Scientist: The target is an organic solvent tolerance-like N-terminal domain-containing protein from Bacillota, and the binder is a nanobody.

Target sequence: MGMKLPFPKFLANTPIQVYKTKLGEDGPEEEKIFDNKCIYKDKQKQIMTAEKQLVTLSGKAIVEGNIEIEEGYIIKDGVKKNVFSIERPLNPDGSVFSTELNLS

Starting nanobody: EVQLVESGGGLVQPGRSLTLSCAASGFSVRGTPMGWYRQAPGKQRELVAAIYGGLTHYADSVKGRFTISRDNAKNSIYLQMNSLRPEDTALYYCAAIRLSDESLRTYWGQGTQVTVSS

Folding the sequences together gives this model.
Amino acid sequence: MGMKLPFPKFLANTPIQVYKTKLGEDGPEEEKIFDNKCIYKDKQKQIMTAEKQLVTLSGKAIVEGNIEIEEGYIIKDGVKKNVFSIERPLNPDGSVFSTELNLS
Amino acid sequence: EVQLVESGGGLVQPGRSLTLSCAASGFSVRGTPMGWYRQAPGKQRELVAAIYGGLTHYADSVKGRFTISRDNAKNSIYLQMNSLRPEDTALYYCAAIRLSDESLRTYWGQGTQVTVSS
């Protein structure tokens, strides 16, 4: 029965812009794919990459549903933060519940 | 262990009132985003009211009729439901939203049934 779980929209109060990046035929390309509010958590966390290097994450942005991004960055309060990794927790019906961007 | 236990549901006539209670354990309701959700048969679970810090939020369908509140000493939240209508009939869930380094996670109670019928 709960095929889709409710996203807690009342927590989404942080404006961000999300840009995806890719290499195009004429060099790097950027496209703004999101310009609205998200749930934002401002936390530092150190992680170890597969190549044994420490990376400091500076926050996490959680957007309702799916946004089409593999690589890119966000702008929050005029500050650019690169997307380090992306998680897409699913609803019970297999649709994307949220897109979580771990930022460096 | 996080637990949420709802109570206060029942069968009532239209126009009457009910108060739902949600007792929390394993965490403090102070500083935790919490809310009441409801699910009618065949429908998706929807937010009714939420409280986080000093802020409250209500679904348009219940605004002016329902009031969410928090009692930190009893580690509980409440939903005062006035002027009940048949369309308020649903299973009402208490929820606590945890924002962690790993992922957003919502904890749910088992729900308490509210039935508004003549």
């Amino acid at each position: 029965m709960g095929m889709k779980l409710p996203f807690p929209k009342f927590l989404a109060n942080t404006p961000i812009q999300v840009y995806k990046t890719k290499l195009g035929e004429d060099g790097p390309e950027e496209e703004k794919i999101f310009d609205n509010k998200c749930i934002y958590k401002d936390k530092q966390k150190q992680i170890m990459t597969a190549e044994k290097q420490l990376v400091t994450l500076s926050g996490k942005a959680i957007v309702e549903g799916n946004i089409e991004i593999e690589e890119g960055y966000i702008i929050k309060d005029g500050v650019k933060k690169n997307v380090f990794s992306i998680e897409r927790p699913l609803n019970p019906d297999g649709s994307v519940f949220s897109t979580e961007l771990n930022l460096s | 262990e996080v637990q949420l236990v709802e109570s206060g549901g029942g069968l009532v006539q239209p126009g009457r009132s009910l108060t739902l209670s949600c007792a929390a354990s394993g965490f403090s309701v102070r500083g935790t985003p919490m809310g009441w959700y409801r699910q009618a048969p065949g429908k998706q679970r929807e937010l009714v009211a939420a409280i986080y810090g000093g802020l409250t939020h209500y679904a348009d369908s219940v605004k002016g009729r329902f009031t969410i509140s928090r009692d930190n000493a009893k580690n509980s939240i409440y939903l005062q439901m006035n002027s009940l209508r048949p369309e308020d009939t649903a299973l009402y869930y208490c929820a606590a939203i945890r924002l962690s380094d790993e992922s957003l996670r919502t904890y749910w109670g088992q729900g308490t049934q509210v039935t508004v019928s003549s």

How does this design sit?

Colleague: Every structure and outcome here is a model's prediction, with nothing measured experimentally. Numbering runs sequentially along each chain, not by an antibody scheme.

The binder's P33 in CDR1, A50, Y52 and H57 in CDR2, and I97 in CDR3 surround the target's hydrophobic F10 and L11. Framework residues Y37 and W108 meet target P6, while the binder's L104 rests against target P8 and I62. CDR3 also makes polar contacts, including salt bridges from D101 to target K41 and K43. This design is our template until a candidate outranks it.

Scientist: What does P33A do?

Colleague: It ranks about level, so the template stays. Alanine touches target F10 and L11 as proline does, suggesting the ring is dispensable here. Binder L47 gains contact with target F10, while binder S100 loses its backbone hydrogen bond to target K41.

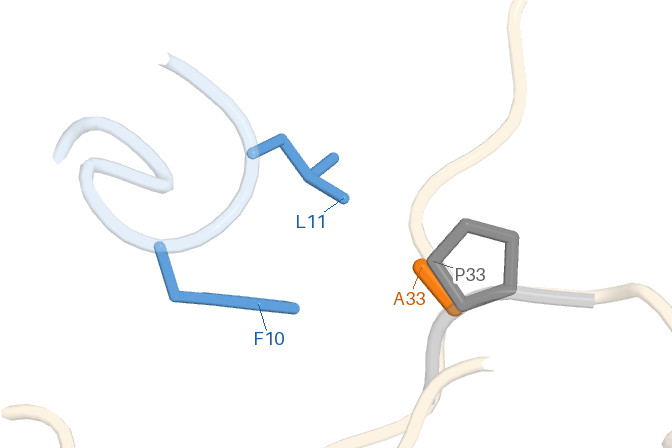
P33A beside target F10 and L11, with the old side chain gray, the new one orange and target residues blue. Dashes in these pictures mark polar contacts in a single prediction; only those that persist from model to model count as bonds in the text.

Scientist: And E102D/S103T, in CDR3?

Colleague: That ranks far lower, with no reliable placement. In the template, E102 makes a backbone hydrogen bond to target K60, and S103 hydrogen-bonds to target E100. A shorter acid or a branched neighbor may upset that geometry.

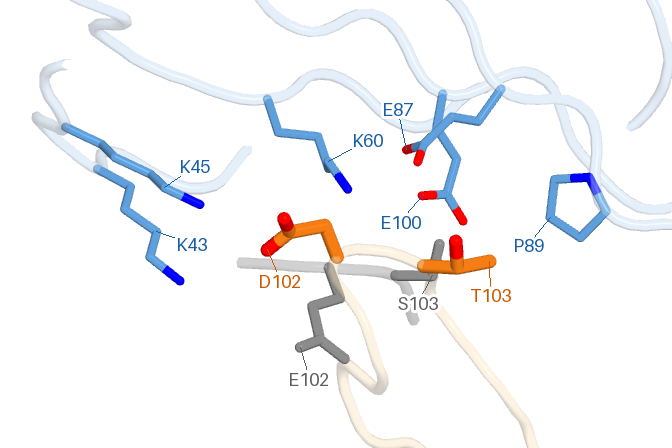
E102D/S103T near target K60, E87 and E100.

Scientist: How about G31T/L99I/S103A?

Colleague: It ranks higher and becomes the template. Isoleucine 99 keeps the backbone hydrogen bond to target K41 and adds packing against it. Alanine 103 gives up serine's bond to target E100, and position 31 has no stable contact either way. Binder D101 switches a salt bridge from target K41 to K45, while binder S100 and E102 lose their backbone bonds. The added packing may outweigh those losses, but no substitution can take individual credit.

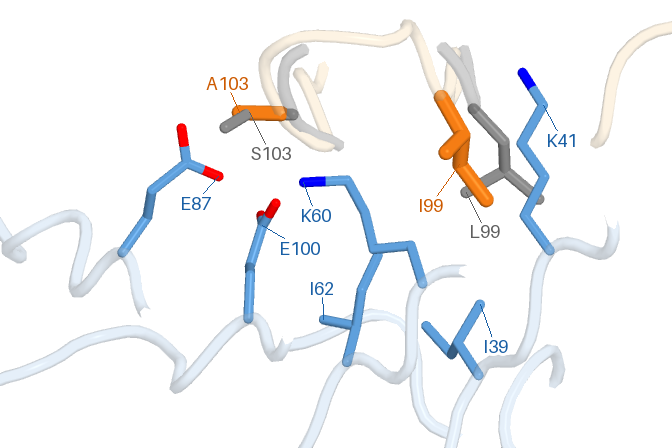
L99I and S103A with target K41, K60 and E100.

Scientist: What happens with I97L/D101E/A103H?

Colleague: It is a much poorer predicted binder, and its position is uncertain. Leucine reshapes a side chain fitted against target P8, F10 and L11, glutamate lengthens the acid paired with target K43 and K45, and histidine adds bulk near target K60. Any of these could spoil the fit.

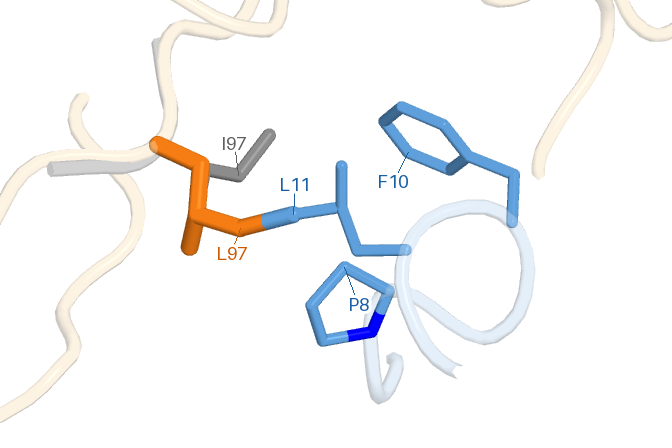
I97L beside target P8, F10 and L11.

Scientist: And P33I/Y52M/E102N?

Colleague: This candidate ranks lower. Isoleucine 33 retains proline's contacts and position 102 stays peripheral, but methionine 52 only grazes target L11, where tyrosine sits snugly. Binder I97 also loses that leucine. Poorer coverage of it may be the cost, even though binder L47 gains target F10.

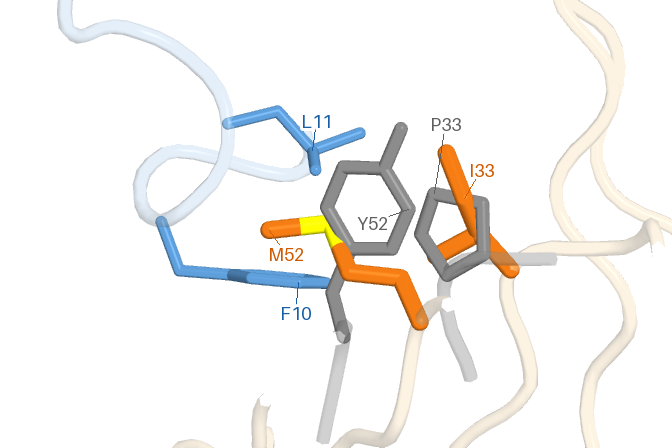
P33I and Y52M beside target F10 and L11.

Scientist: Where does P33A/I97R/D101L land?

Colleague: Far below the template, without a dependable pose. Arginine brings charge to the position facing target P8, F10 and L11, while leucine removes the acid facing target K43 and K45. Since P33A alone is neutral in the starting design, these mismatches are the likelier causes.

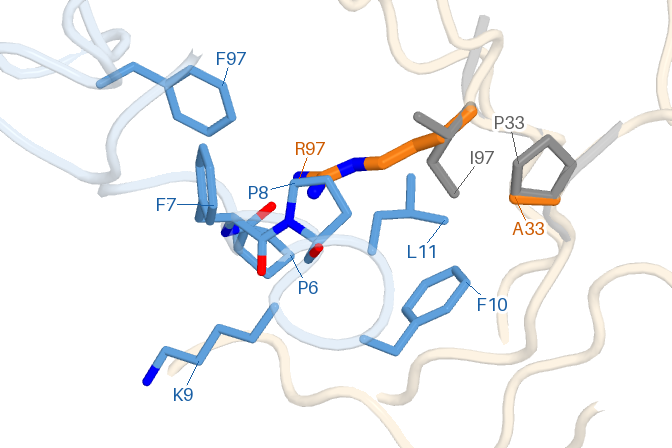
I97R and P33A, laid onto the earlier pose, near target P8, F10 and L11.

Scientist: What about D101N/E102D?

Colleague: It is expected to hurt greatly, and the model cannot settle on a complex. Asparagine lacks the charge for salt bridges to target K43 and K45. Position 102 only skims the target, though its shortening may contribute.

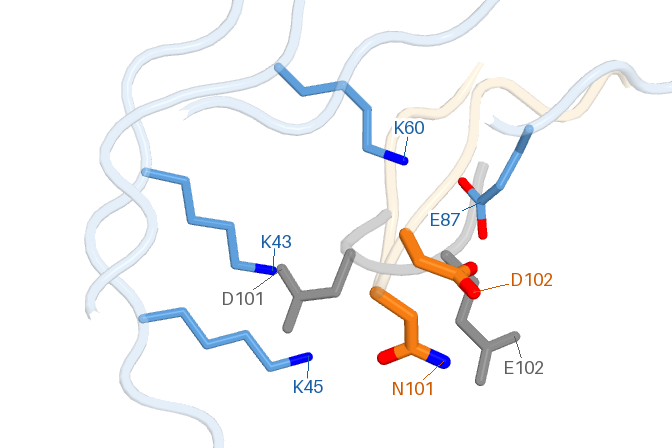
D101N/E102D near target K43, K45, K60 and E87.

Scientist: What does Y52W do?

Colleague: It is predicted to boost binding, and is carried forward. Tyrosine contacts target L11, whereas tryptophan reaches both F10 and L11, and binder L47 joins in against F10. The broader ring probably covers this hydrophobic patch more fully.

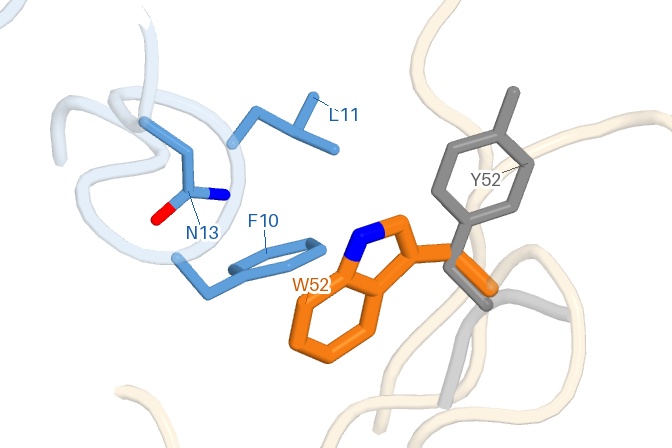
Y52W beside target F10, L11 and N13.

Scientist: And D101S/A103S/L104F?

Colleague: By the model, it is far less likely to bind, and no clear pose emerges. The template's L104 nestles against target P8 and I62, with a backbone hydrogen bond to target E100. Phenylalanine may crowd that site, while serine 101 forfeits the salt bridges. Neither effect is separable from A103S.

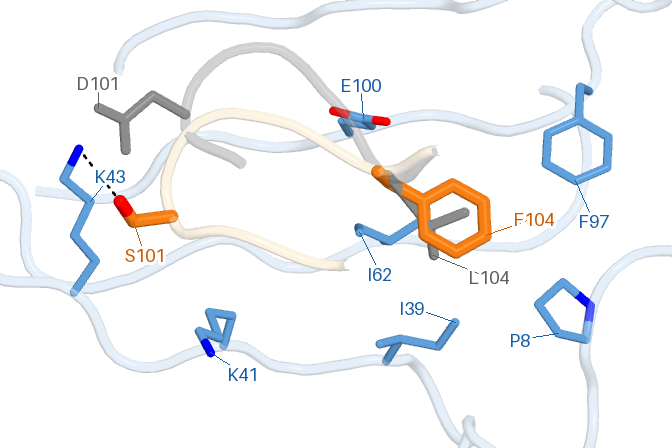
L104F and D101S with target P8, K43, I62 and F97.

Scientist: How does W52I fare?

Colleague: It ranks much lower, with no trustworthy placement. Isoleucine is hydrophobic too, so the inference is that target F10 and L11 favor a broad aromatic face here, which a short branched chain cannot supply.

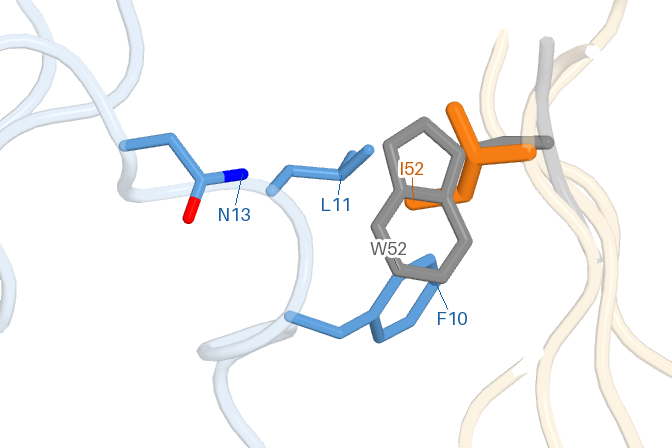
W52I, laid onto the earlier pose, beside target F10, L11 and N13.

Scientist: And D101N by itself?

Colleague: It is predicted to diminish binding sharply, leaving the pose unresolved. The template's aspartate forms salt bridges with target K43 and K45 and a backbone hydrogen bond to target K60. Asparagine is nearly the same size, which points to the negative charge as what matters among these lysines.

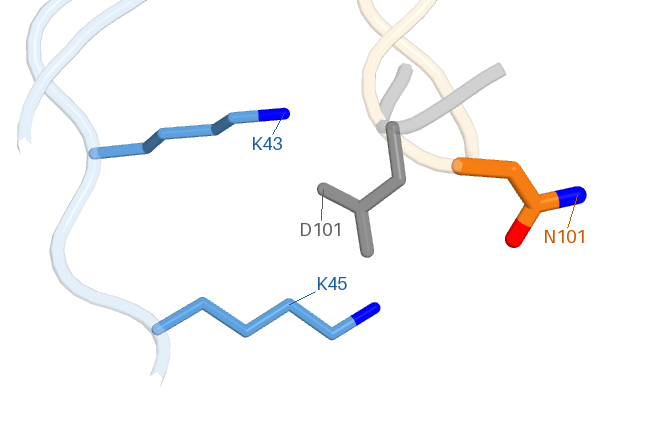
D101N, laid onto the earlier pose, near target K43 and K45.

Scientist: What about S100E?

Colleague: It is a far poorer predicted binder. Both serine and glutamate merely brush target K60, but neighboring binder D101 loses its backbone bond to that lysine. The loop may shift, although the contacts hardly explain so large a drop.

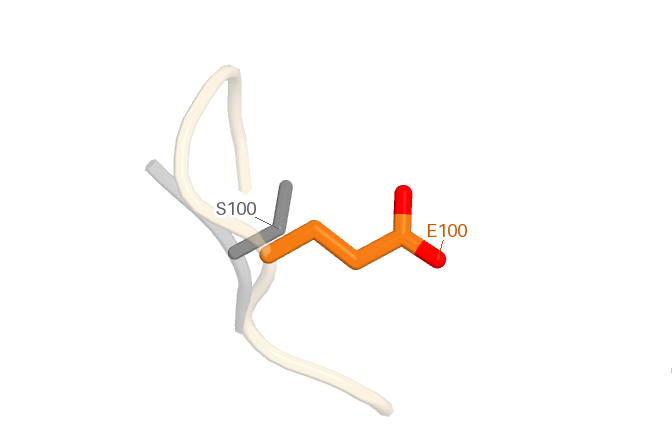
S100E, with no target residue close enough to draw.

Scientist: How does W52M/S100Y/A103K compare?

Colleague: It ranks far lower and cannot be placed reliably. It removes the ring covering target F10 and L11, and adds bulk and positive charge near target K60. Lost packing, crowding and repulsion are all plausible.

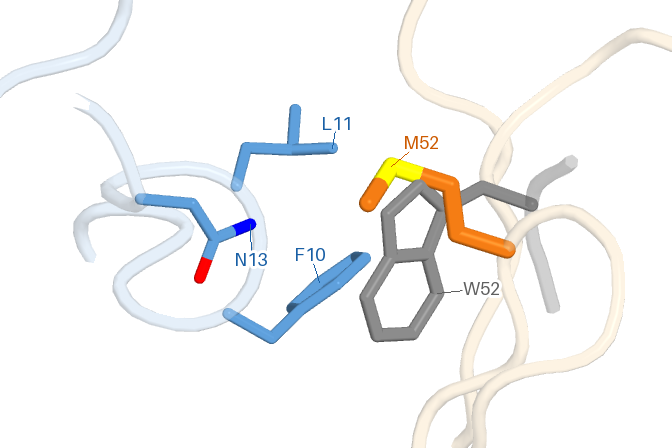
W52M beside target F10, L11 and N13.

Scientist: And W52M/I99D/L104I?

Colleague: This combination is expected to hurt badly, with no convincing complex. Besides losing the tryptophan, it puts a short acid where isoleucine lies against target K41 and I62, and moves the branch of the side chain meeting target P8 and I62. Nonpolar packing may suffer at each site.

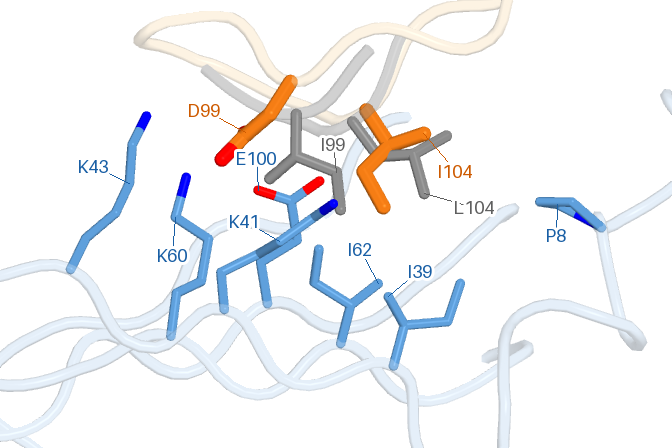
L104I and I99D with target P8, K41 and I62.

Scientist: What comes of A50L/I99P/D101P?

Colleague: The model finds it much less likely to bind and gives no firm pose. Leucine may be too large where alanine meets target F10. The prolines constrain CDR3 while replacing both the isoleucine against target K41 and the salt-bridging aspartate.

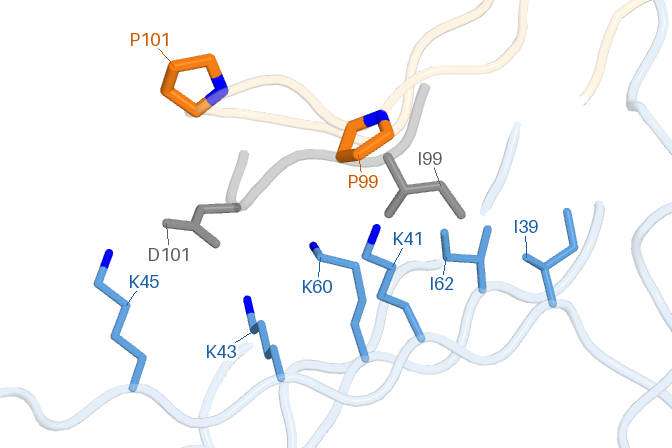
D101P and I99P, laid onto the earlier pose, near target K41, K43, K45 and I62.

Scientist: And I99W?

Colleague: It ranks far below the template, its placement uncertain. Isoleucine fits against target K41 and I62, where lysine's hydrocarbon stem offers a nonpolar surface. Tryptophan is probably too bulky for that space.

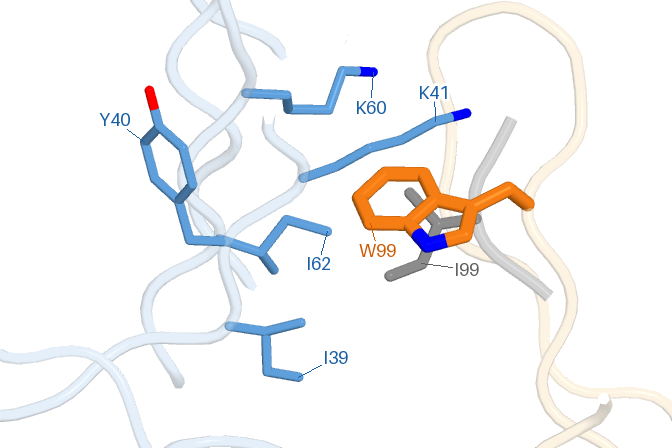
I99W near target I39, K41 and I62.

Scientist: What does R98S/A103G do?

Colleague: It is a better predicted binder and becomes the template. Position 98 has no lasting target contact before or after. Glycine 103, like alanine, grazes target K60 and E100, and now I62 too. Binder I99 shifts from target I62 to I39, while D101 loses its salt bridge to target K45 and backbone bond to target K60. These contacts don't explain the gain, though a more relaxed loop might.

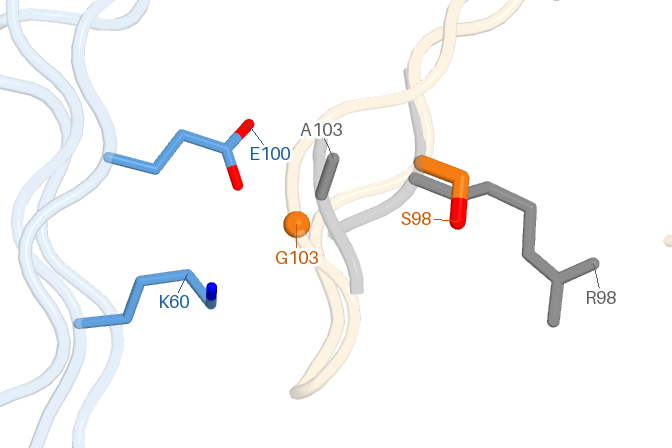
R98S/A103G with target K60 and E100.

Scientist: And P33A/G103F?

Colleague: It ranks much lower. Alanine 33 keeps the contact with target L11, and phenylalanine reaches target P89. Binder I99 and E102 regain backbone bonds, but I99 loses its packing against target I39, as does D101 against target K43. The large ring may displace the loop, though it isn't isolated here.

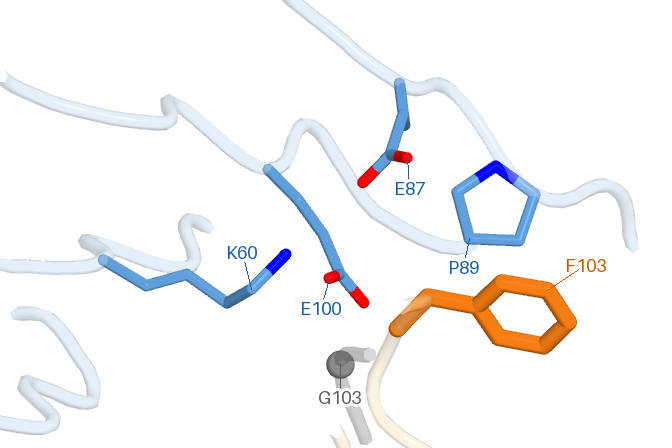
G103F near target K60, E87, P89 and E100.

Scientist: Which design is best overall?

Colleague: The one carrying G31T/Y52W/R98S/L99I/S103G, which ranks far above the start and has a confidently predicted interface.

Its sequence: EVQLVESGGGLVQPGRSLTLSCAASGFSVRTTPMGWYRQAPGKQRELVAAIWGGLTHYADSVKGRFTISRDNAKNSIYLQMNSLRPEDTALYYCAAISISDEGLRTYWGQGTQVTVSS

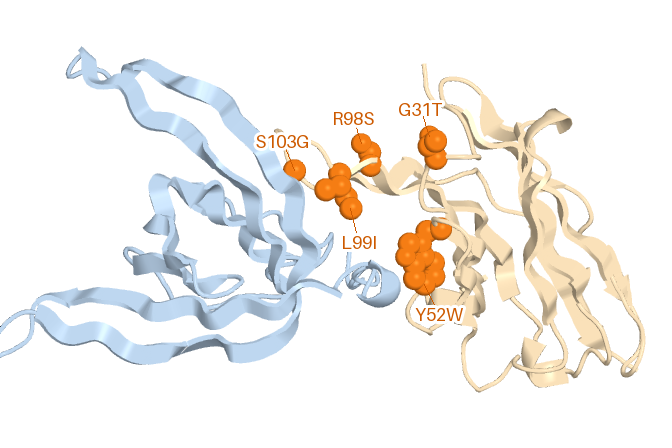
The whole final complex, with the target pale blue, the binder pale orange and side chains that differ from the start as orange spheres.

Scientist: So what does this target want from a binder?

Colleague: The predictions favor broad hydrophobic coverage of target F10 and L11, with an aromatic at binder position 52, preferably tryptophan, supported by P33, L47, A50, H57 and I97. Framework Y37, R45 and W108 cover target P6.

In CDR3, they favor medium-sized aliphatic side chains: isoleucine at 99 against target I39 and K41, and leucine at 104 against target P8, I62 and F97. They also favor aspartate at 101 beside the target's lysines, although in the best design its contact is packing against K43. A small residue seems to suit 103, but the evidence there, as at 97 and 104, comes only from combined substitutions.

The clearest things to avoid, by the model, are trading the ring at 52 for a small branched chain, neutralizing 101, and placing tryptophan at 99 or glutamate at 100.